# Nanobody substitutions at the interface with a bacterial pyrophosphokinase

The target is bacterial 2-amino-4-hydroxy-6-hydroxymethyldihydropteridine pyrophosphokinase.

Target sequence: MANRVIIGLGSNINPEQNIREAFEILDSRYGLLKSSGPVKTSPIGITDQPDFYNAVGLIEFSLSANELKKQLKGIEDEMGRDRNRPKYGPREIDLDILLWNGEVVDEDYYEREFLQQLVKEIRK

Starting nanobody (VHH), numbered sequentially along the chain: EVQLVESGGGVVQPGGSLRLSCAASGFTISNYYLYWYRQAAGIERELIAAIFVSGATMYVDSVKGRFTISRDNSENTMYLQMNSLRAEDTGLYYCATSNPKRRGGDIDYWGQGTLVTVSS

A model of the two together, with the target as the first chain:
Amino acid sequence: MANRVIIGLGSNINPEQNIREAFEILDSRYGLLKSSGPVKTSPIGITDQPDFYNAVGLIEFSLSANELKKQLKGIEDEMGRDRNRPKYGPREIDLDILLWNGEVVDEDYYEREFLQQLVKEIRK
Amino acid sequence: EVQLVESGGGVVQPGGSLRLSCAASGFTISNYYLYWYRQAAGIERELIAAIFVSGATMYVDSVKGRFTISRDNSENTMYLQMNSLRAEDTGLYYCATSNPKRRGGDIDYWGQGTLVTVSS
Repeated sequence: MANRVIIGLGSNINPEQNIREAFEILDSRYGLLKSSGPVKTSPIGITDQPDFYNAVGLIEFSLSANELKKQLKGIEDEMGRDRNRPKYGPREIDLDILLWNGEVVDEDYYEREFLQQLVKEIRK
Repeated sequence: EVQLVESGGGVVQPGGSLRLSCAASGFTISNYYLYWYRQAAGIERELIAAIFVSGATMYVDSVKGRFTISRDNSENTMYLQMNSLRAEDTGLYYCATSNPKRRGGDIDYWGQGTLVTVSS
């Protein structure tokens, strides 16, 4: 039985290219069923960095959430993310699990209206 | 020999509509990621829309809700339906493709571009 998983994508280094490439990887590995965004958002906290672009993708995945998180970290590494950078600084790509079978698993979803709007656009 | 040939550009009033076509030859589009880019004068090309092999689509915020990317595999052609056009949509529009079996990032083929001018 496949799980329906909503993935959040964020980038502020070459963000349109990196979000496109991340969607390509999600599609080739899992099948990208729906997507929304990218939308431009202002950075939170450290304001002297480039604006972020955020997007959302819907995939199916047959294994556990922990296994998917491991695979998403692998995709981030393939795309050049340096995990030793400051956690609010610029990055090529972030991939986060937002919802798992309709259940919110990332509390940032509740705090960020742009994520709620992006998810609303693909839940139809 | 691979070619992408855009057509359908022209002059249109604000609020109007155009449908761009991109006819492919030398390869089969059904197995490729398909994109539209645009380039305003003095600016780098920007991605505006994508359609993936799965059928999922991606649009940048400036065109979302107004533009629709699609493909017709039987005609080996992709399209961009542009509605509610604005002056800022003026530019050269390029179709592009990438092969999902190669590592991401690189565009395999580009069209020559078709000009869209939105003016009263």

All structures and binding effects described here are computed predictions, not measurements.

## CDR3 and CDR1 along the target helix

Predicted binding is neither helped nor hurt by D106E. This CDR3 residue only grazes target R20, whether it is aspartate or the longer glutamate. Binder Y37 gains a hydrogen bond to the same arginine without net benefit, and the starting design remains the parent sequence.

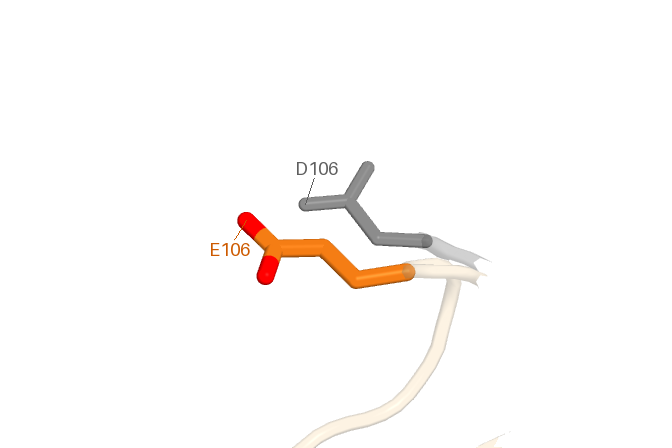
D106E is shown with the old side chain gray and the new one orange; target residues, blue in close-ups, are too distant to be drawn here. Only one of the repeated predictions is pictured each time, with dashes for its possible hydrogen bonds; the text goes by what most predictions agree on, which may be fewer bonds.

Modelling G105Y against the target places it below the parent sequence. The backbone of G105 in CDR3 hydrogen-bonds to target R20 and E21, both in a helix, whereas the tyrosine variant cannot be positioned reliably. A bulky ring probably obstructs this close approach, and glycine is kept.

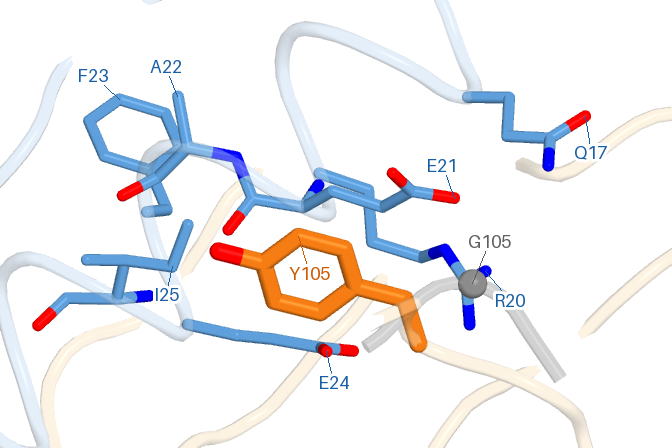
G105Y is overlaid on the parent pose beside target Q17 and R20 through I25.

With Y33N+G105Y, the binder is predicted to hold the target far less firmly. In the parent sequence, Y33 of CDR1 lies against target E24 and D27 and hydrogen-bonds to D27 and the E24 backbone. The variant has no dependable binding geometry and is discarded. Its loss exceeds that of G105Y alone, suggesting that removing the ring at position 33 adds a penalty.

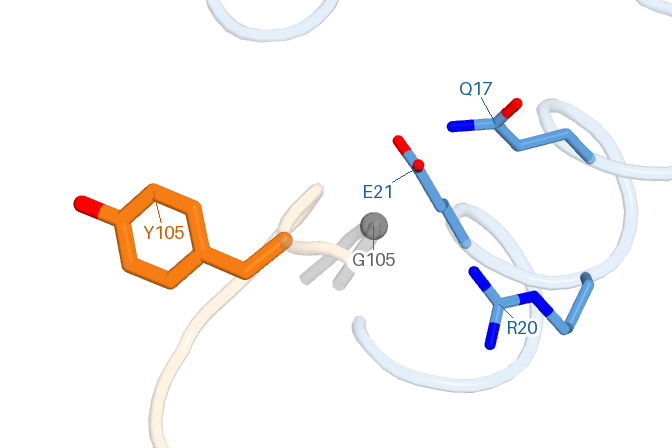
The G105Y substitution of Y33N+G105Y is overlaid on the parent pose near target Q17, R20 and E21.

Put simply, Y33K is expected to make this binder stick far less tightly. Lysine might seem to complement acidic target E24 and D27, but no credible complex emerges. A flexible, charged chain apparently cannot replace the flat surface and hydrogen bonds of tyrosine, which stays.

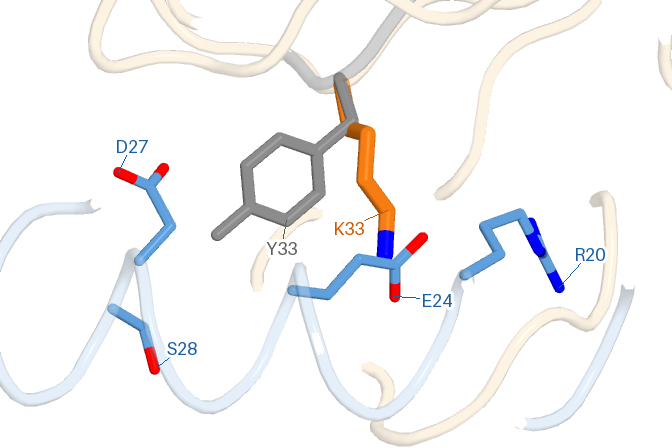
Y33K is overlaid on the parent pose with target R20, E24, D27 and S28.

Evaluation of I107D shows essentially no change in computed binding. The CDR3 isoleucine brushes target R20, while aspartate makes no lasting contact. Target R20 gains a hydrogen bond with binder Y37 and loses one with the binder G105 backbone, changes that may offset each other. The parent sequence stands.

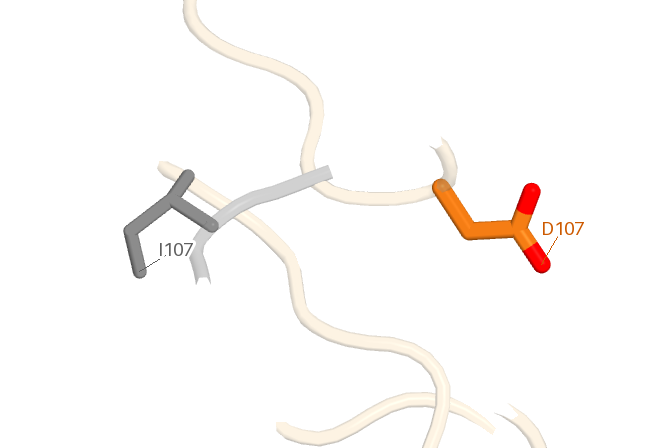
I107D is shown with the parent binder laid onto the variant's pose and no target residue near enough to draw.

The prediction for Y33R places it far below the parent sequence. The tyrosine's contacts with target E24 and D27 give way to a complex too uncertain to describe, and the variant is dropped. As with lysine, positive charge seems a poor substitute for an aromatic ring here.

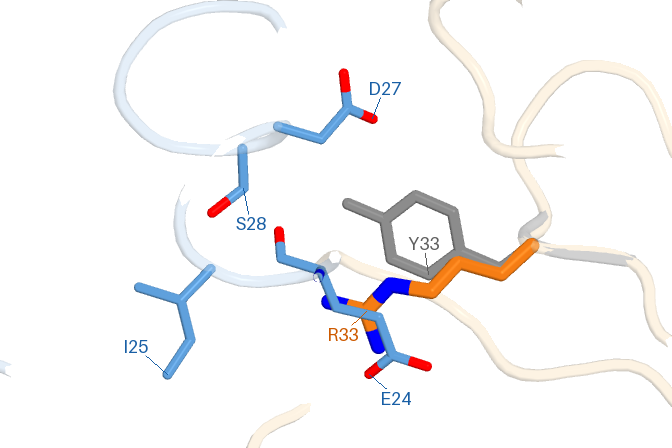
Y33R is overlaid on the parent pose with target E24, I25, D27 and S28.

With N31T+G104R, the modelled binder holds the target more firmly. In CDR3, G104 scarcely reaches target E21, but R104 forms a salt bridge with it and a hydrogen bond to the backbone of target E78. Position 31 in CDR1 makes no stable contact before or after, and binder D61 loses its contact with target V39. The arginine is the likelier source of the gain, although this variant does not separate the substitutions. Both enter the parent sequence.

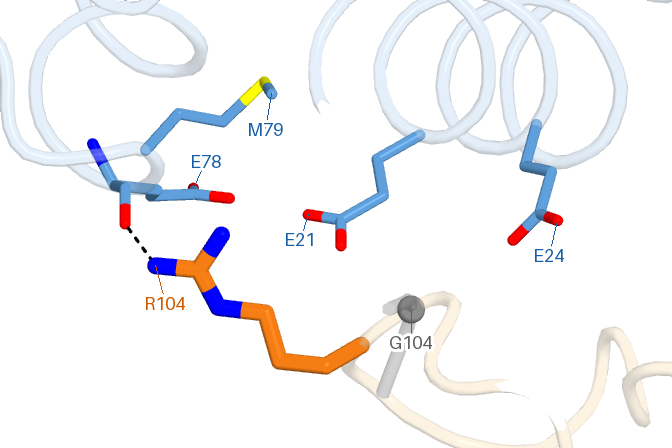
G104R is shown with target E21, E24, E78 and M79.

## The CDR2 contact patch and the CDR3 loop

Put simply, F52H makes the binder stick far less tightly in the prediction. F52 of CDR2 rests against target F23, E24 and D27 in the helix and L32 in the adjoining loop. With histidine, the binder has no reliable placement. A smaller, more polar ring probably suits this partly hydrophobic patch poorly, and F52 is retained.

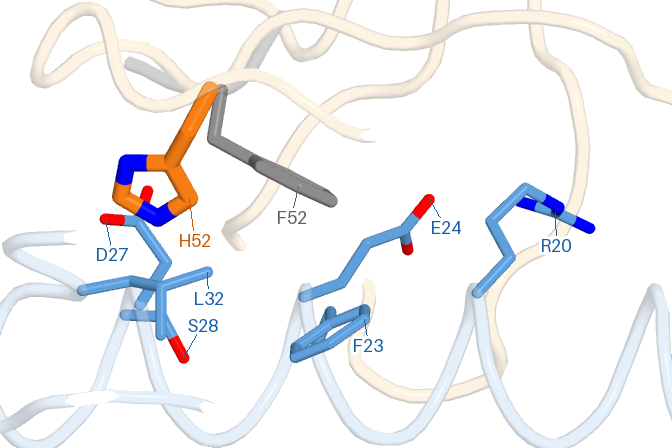
F52H is overlaid on the parent pose among target R20, F23, E24, D27, S28 and L32.

Evaluation of F52G shows a large loss of predicted binding. Glycine removes the whole side chain that spans target F23 and L32, and the complex is again poorly defined. The likely cost is an unfilled space in the interface, and the substitution is not kept.

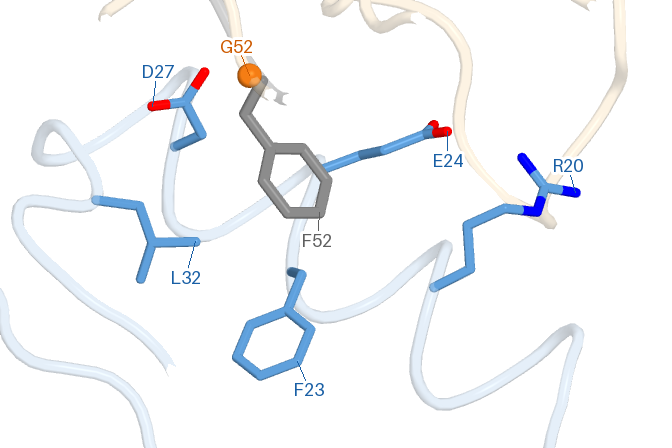
F52G is overlaid on the parent pose among target R20, F23, E24, D27 and L32.

Modelling V53T+R104G places it below the parent sequence, which is retained. V53 in CDR2 hydrogen-bonds to target D27 through its backbone, and T53 also bonds to that residue. Reverting R104 removes the salt bridge to target E21 and the bond to the target E78 backbone. This fits a useful role for the arginine, although an effect of V53T cannot be excluded.

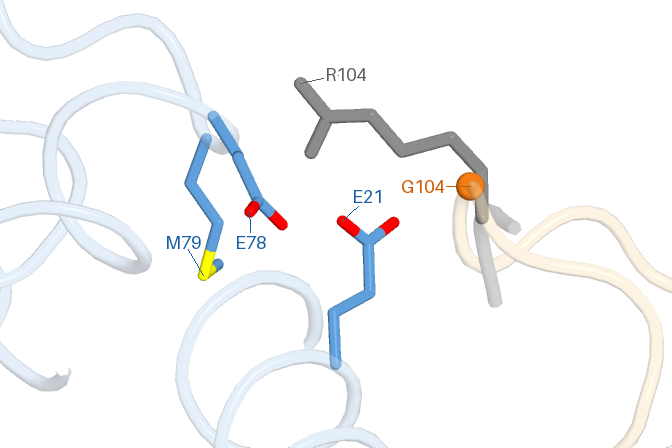
R104G is shown with target E21, E78 and M79.

With G105A, the binder is expected to hold the target less firmly. Alanine preserves the backbone hydrogen bond to target R20 and adds contact with target E21, so the contacts alone do not explain the loss. Together with G105Y, the result suggests that the loop needs the small size or backbone freedom of glycine, which remains.

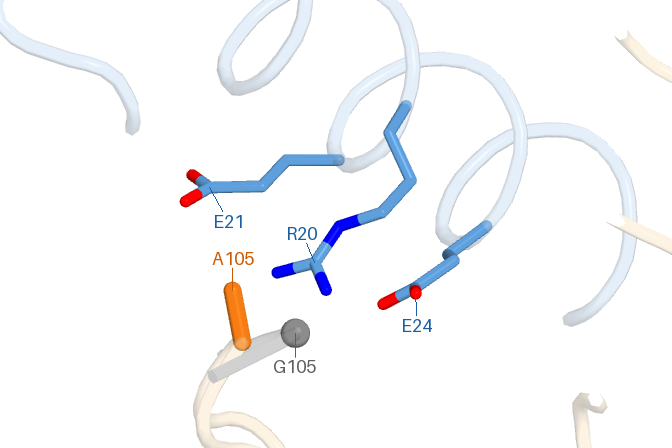
G105A is shown with target R20, E21 and E24.

In short, N99D is predicted to make the binder stick more tightly. Neither asparagine nor aspartate at this CDR3 position has a persistent target contact, so direct interactions do not account for the gain. An effect on loop shape or charge distribution is possible. D99 joins the parent sequence.

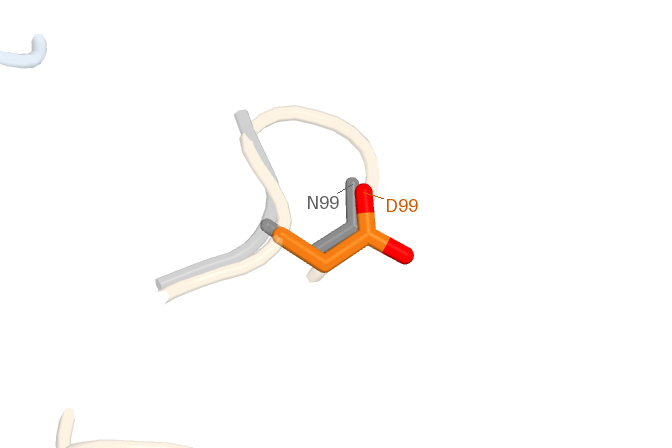
N99D is shown with no target residue close enough to be drawn.

## The CDRs across the target helix and adjoining loop

Computed binding is helped by Y33W. In the current parent sequence, Y33 lies against target E24 and D27 and hydrogen-bonds to the E24 backbone. W33 instead covers target E24 and S28 and hydrogen-bonds to D27, plausibly because indole combines a broad face with an NH donor.

The CDR2 contacts also change. Binder S54 trades its hydrogen bond to the target L32 backbone for close contact with target G31 and L32, and binder A56 gains a backbone-to-backbone hydrogen bond with that leucine. W33 is carried forward.

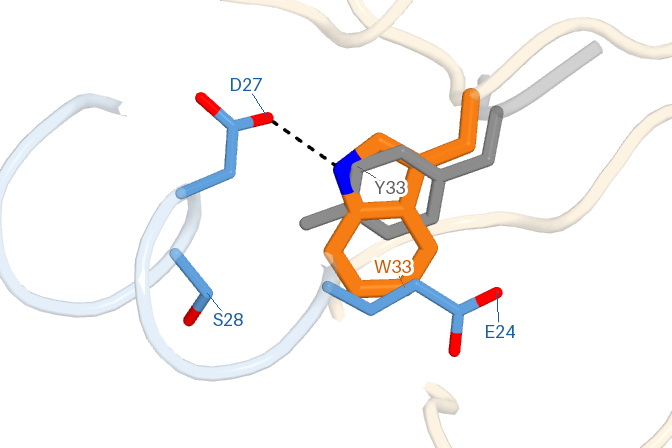
Y33W is shown with target E24, D27 and S28.

The prediction for G55Y places it below the parent sequence. G55 of CDR2 skims target L32 and L33, whereas tyrosine finds no consistent partner, and the backbone bond between binder A56 and target L32 disappears. A new hydrogen bond from binder Y37 to target R20 and new contacts of binder M58 with target E16 and I19 do not compensate. Glycine may let CDR2 turn closely against the target loop, and it is kept.

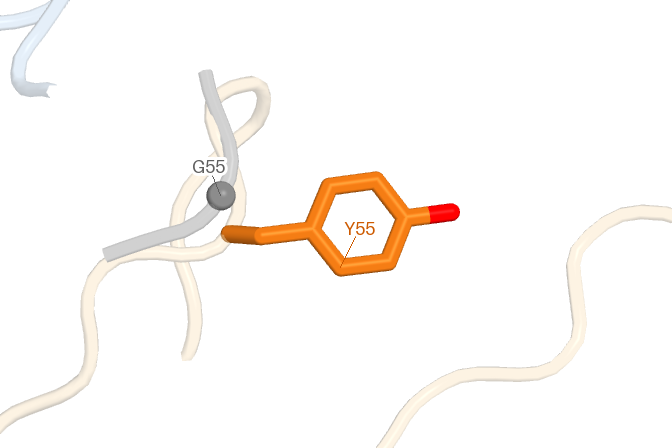
G55Y is shown with no target residue within drawing distance.

With F52M, the modelled binder holds the target far less firmly. Methionine still meets target F23, E24 and D27 but loses target L32, while binder V60 gains contact with target E16. Considered alongside histidine and glycine, this suggests that the site needs the shape and reach of the phenyl ring as well as its hydrophobicity. F52 stays.

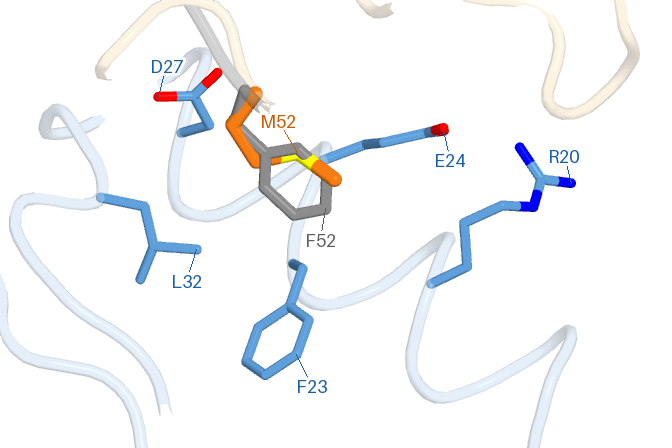
F52M is shown with target R20, F23, E24, D27 and L32.

Put simply, W33H+G105E is expected to make the binder stick far less tightly. The substitutions replace the indole that engages target E24, D27 and S28 and the glycine that bonds to target R20, and no trustworthy complex results. Histidine offers less surface, and glutamate may crowd or repel target E21, but their contributions cannot be separated. Neither is adopted.

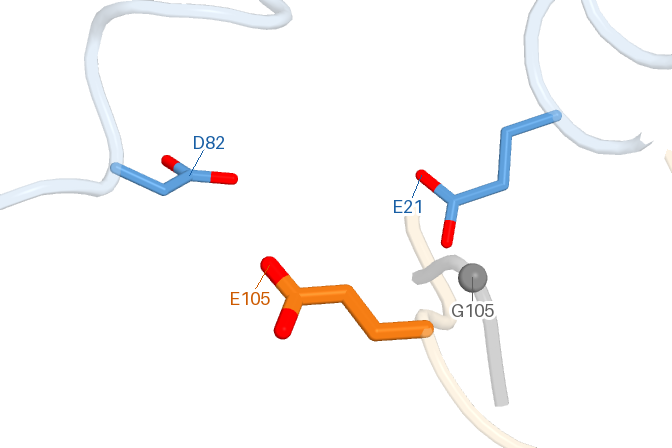
The G105E substitution of W33H+G105E is overlaid on the parent pose near target E21 and D82.

## The interface as a whole

The best design carries N31T+Y33W+N99D+G104R. It is predicted to bind far better than the starting nanobody, and its interface is modelled with confidence.

Final sequence: EVQLVESGGGVVQPGGSLRLSCAASGFTISTYWLYWYRQAAGIERELIAAIFVSGATMYVDSVKGRFTISRDNSENTMYLQMNSLRAEDTGLYYCATSDPKRRRGDIDYWGQGTLVTVSS

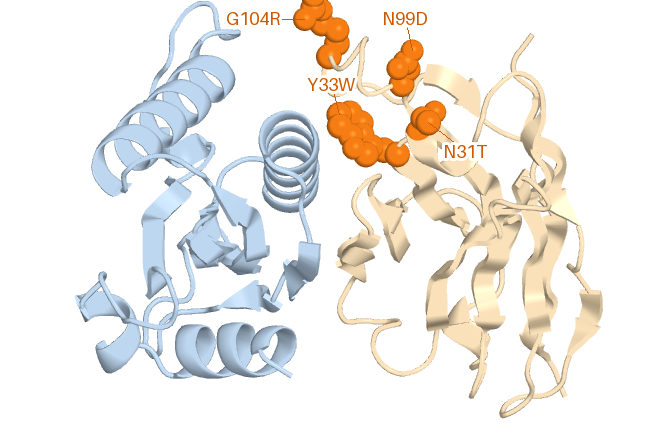
The final complex is shown with the target pale blue, the binder pale orange and the side chains that differ from the start as orange spheres.

The predictions favor a binder that sets two aromatic side chains against the target helix around E24 and D27. Position 33 prefers a large ring that can donate a hydrogen bond, with tryptophan ahead of tyrosine. Position 52 prefers phenylalanine, which reaches from target F23 to L32. In CDR3, they favor glycine at 105 for its backbone approach to target R20, and aspartate at 99 for reasons the contacts leave open. Arginine at 104, introduced together with T31, also appears useful, although its salt bridge to target E21 is not among the steady contacts of the final model.

Several unchanged residues complete the modelled interface. Binder V53 and S54 hydrogen-bond to target D27, the backbones of binder A56 and T57 bond to target L32 and S35, and binder M58 lies against target F23 and P38. Binder Y35 and L47 contact target R20, with Y35 also bonding to target E24, and binder K64 forms a salt bridge with target E121.

The predictions argue against basic or small polar residues at binder position 33, despite the acidic surface opposite, and against smaller, polar or flexible replacements for F52. They also disfavor adding side chains at G55 and G105, while the acidic substitutions tried at the peripheral positions 106 and 107 offer no expected gain.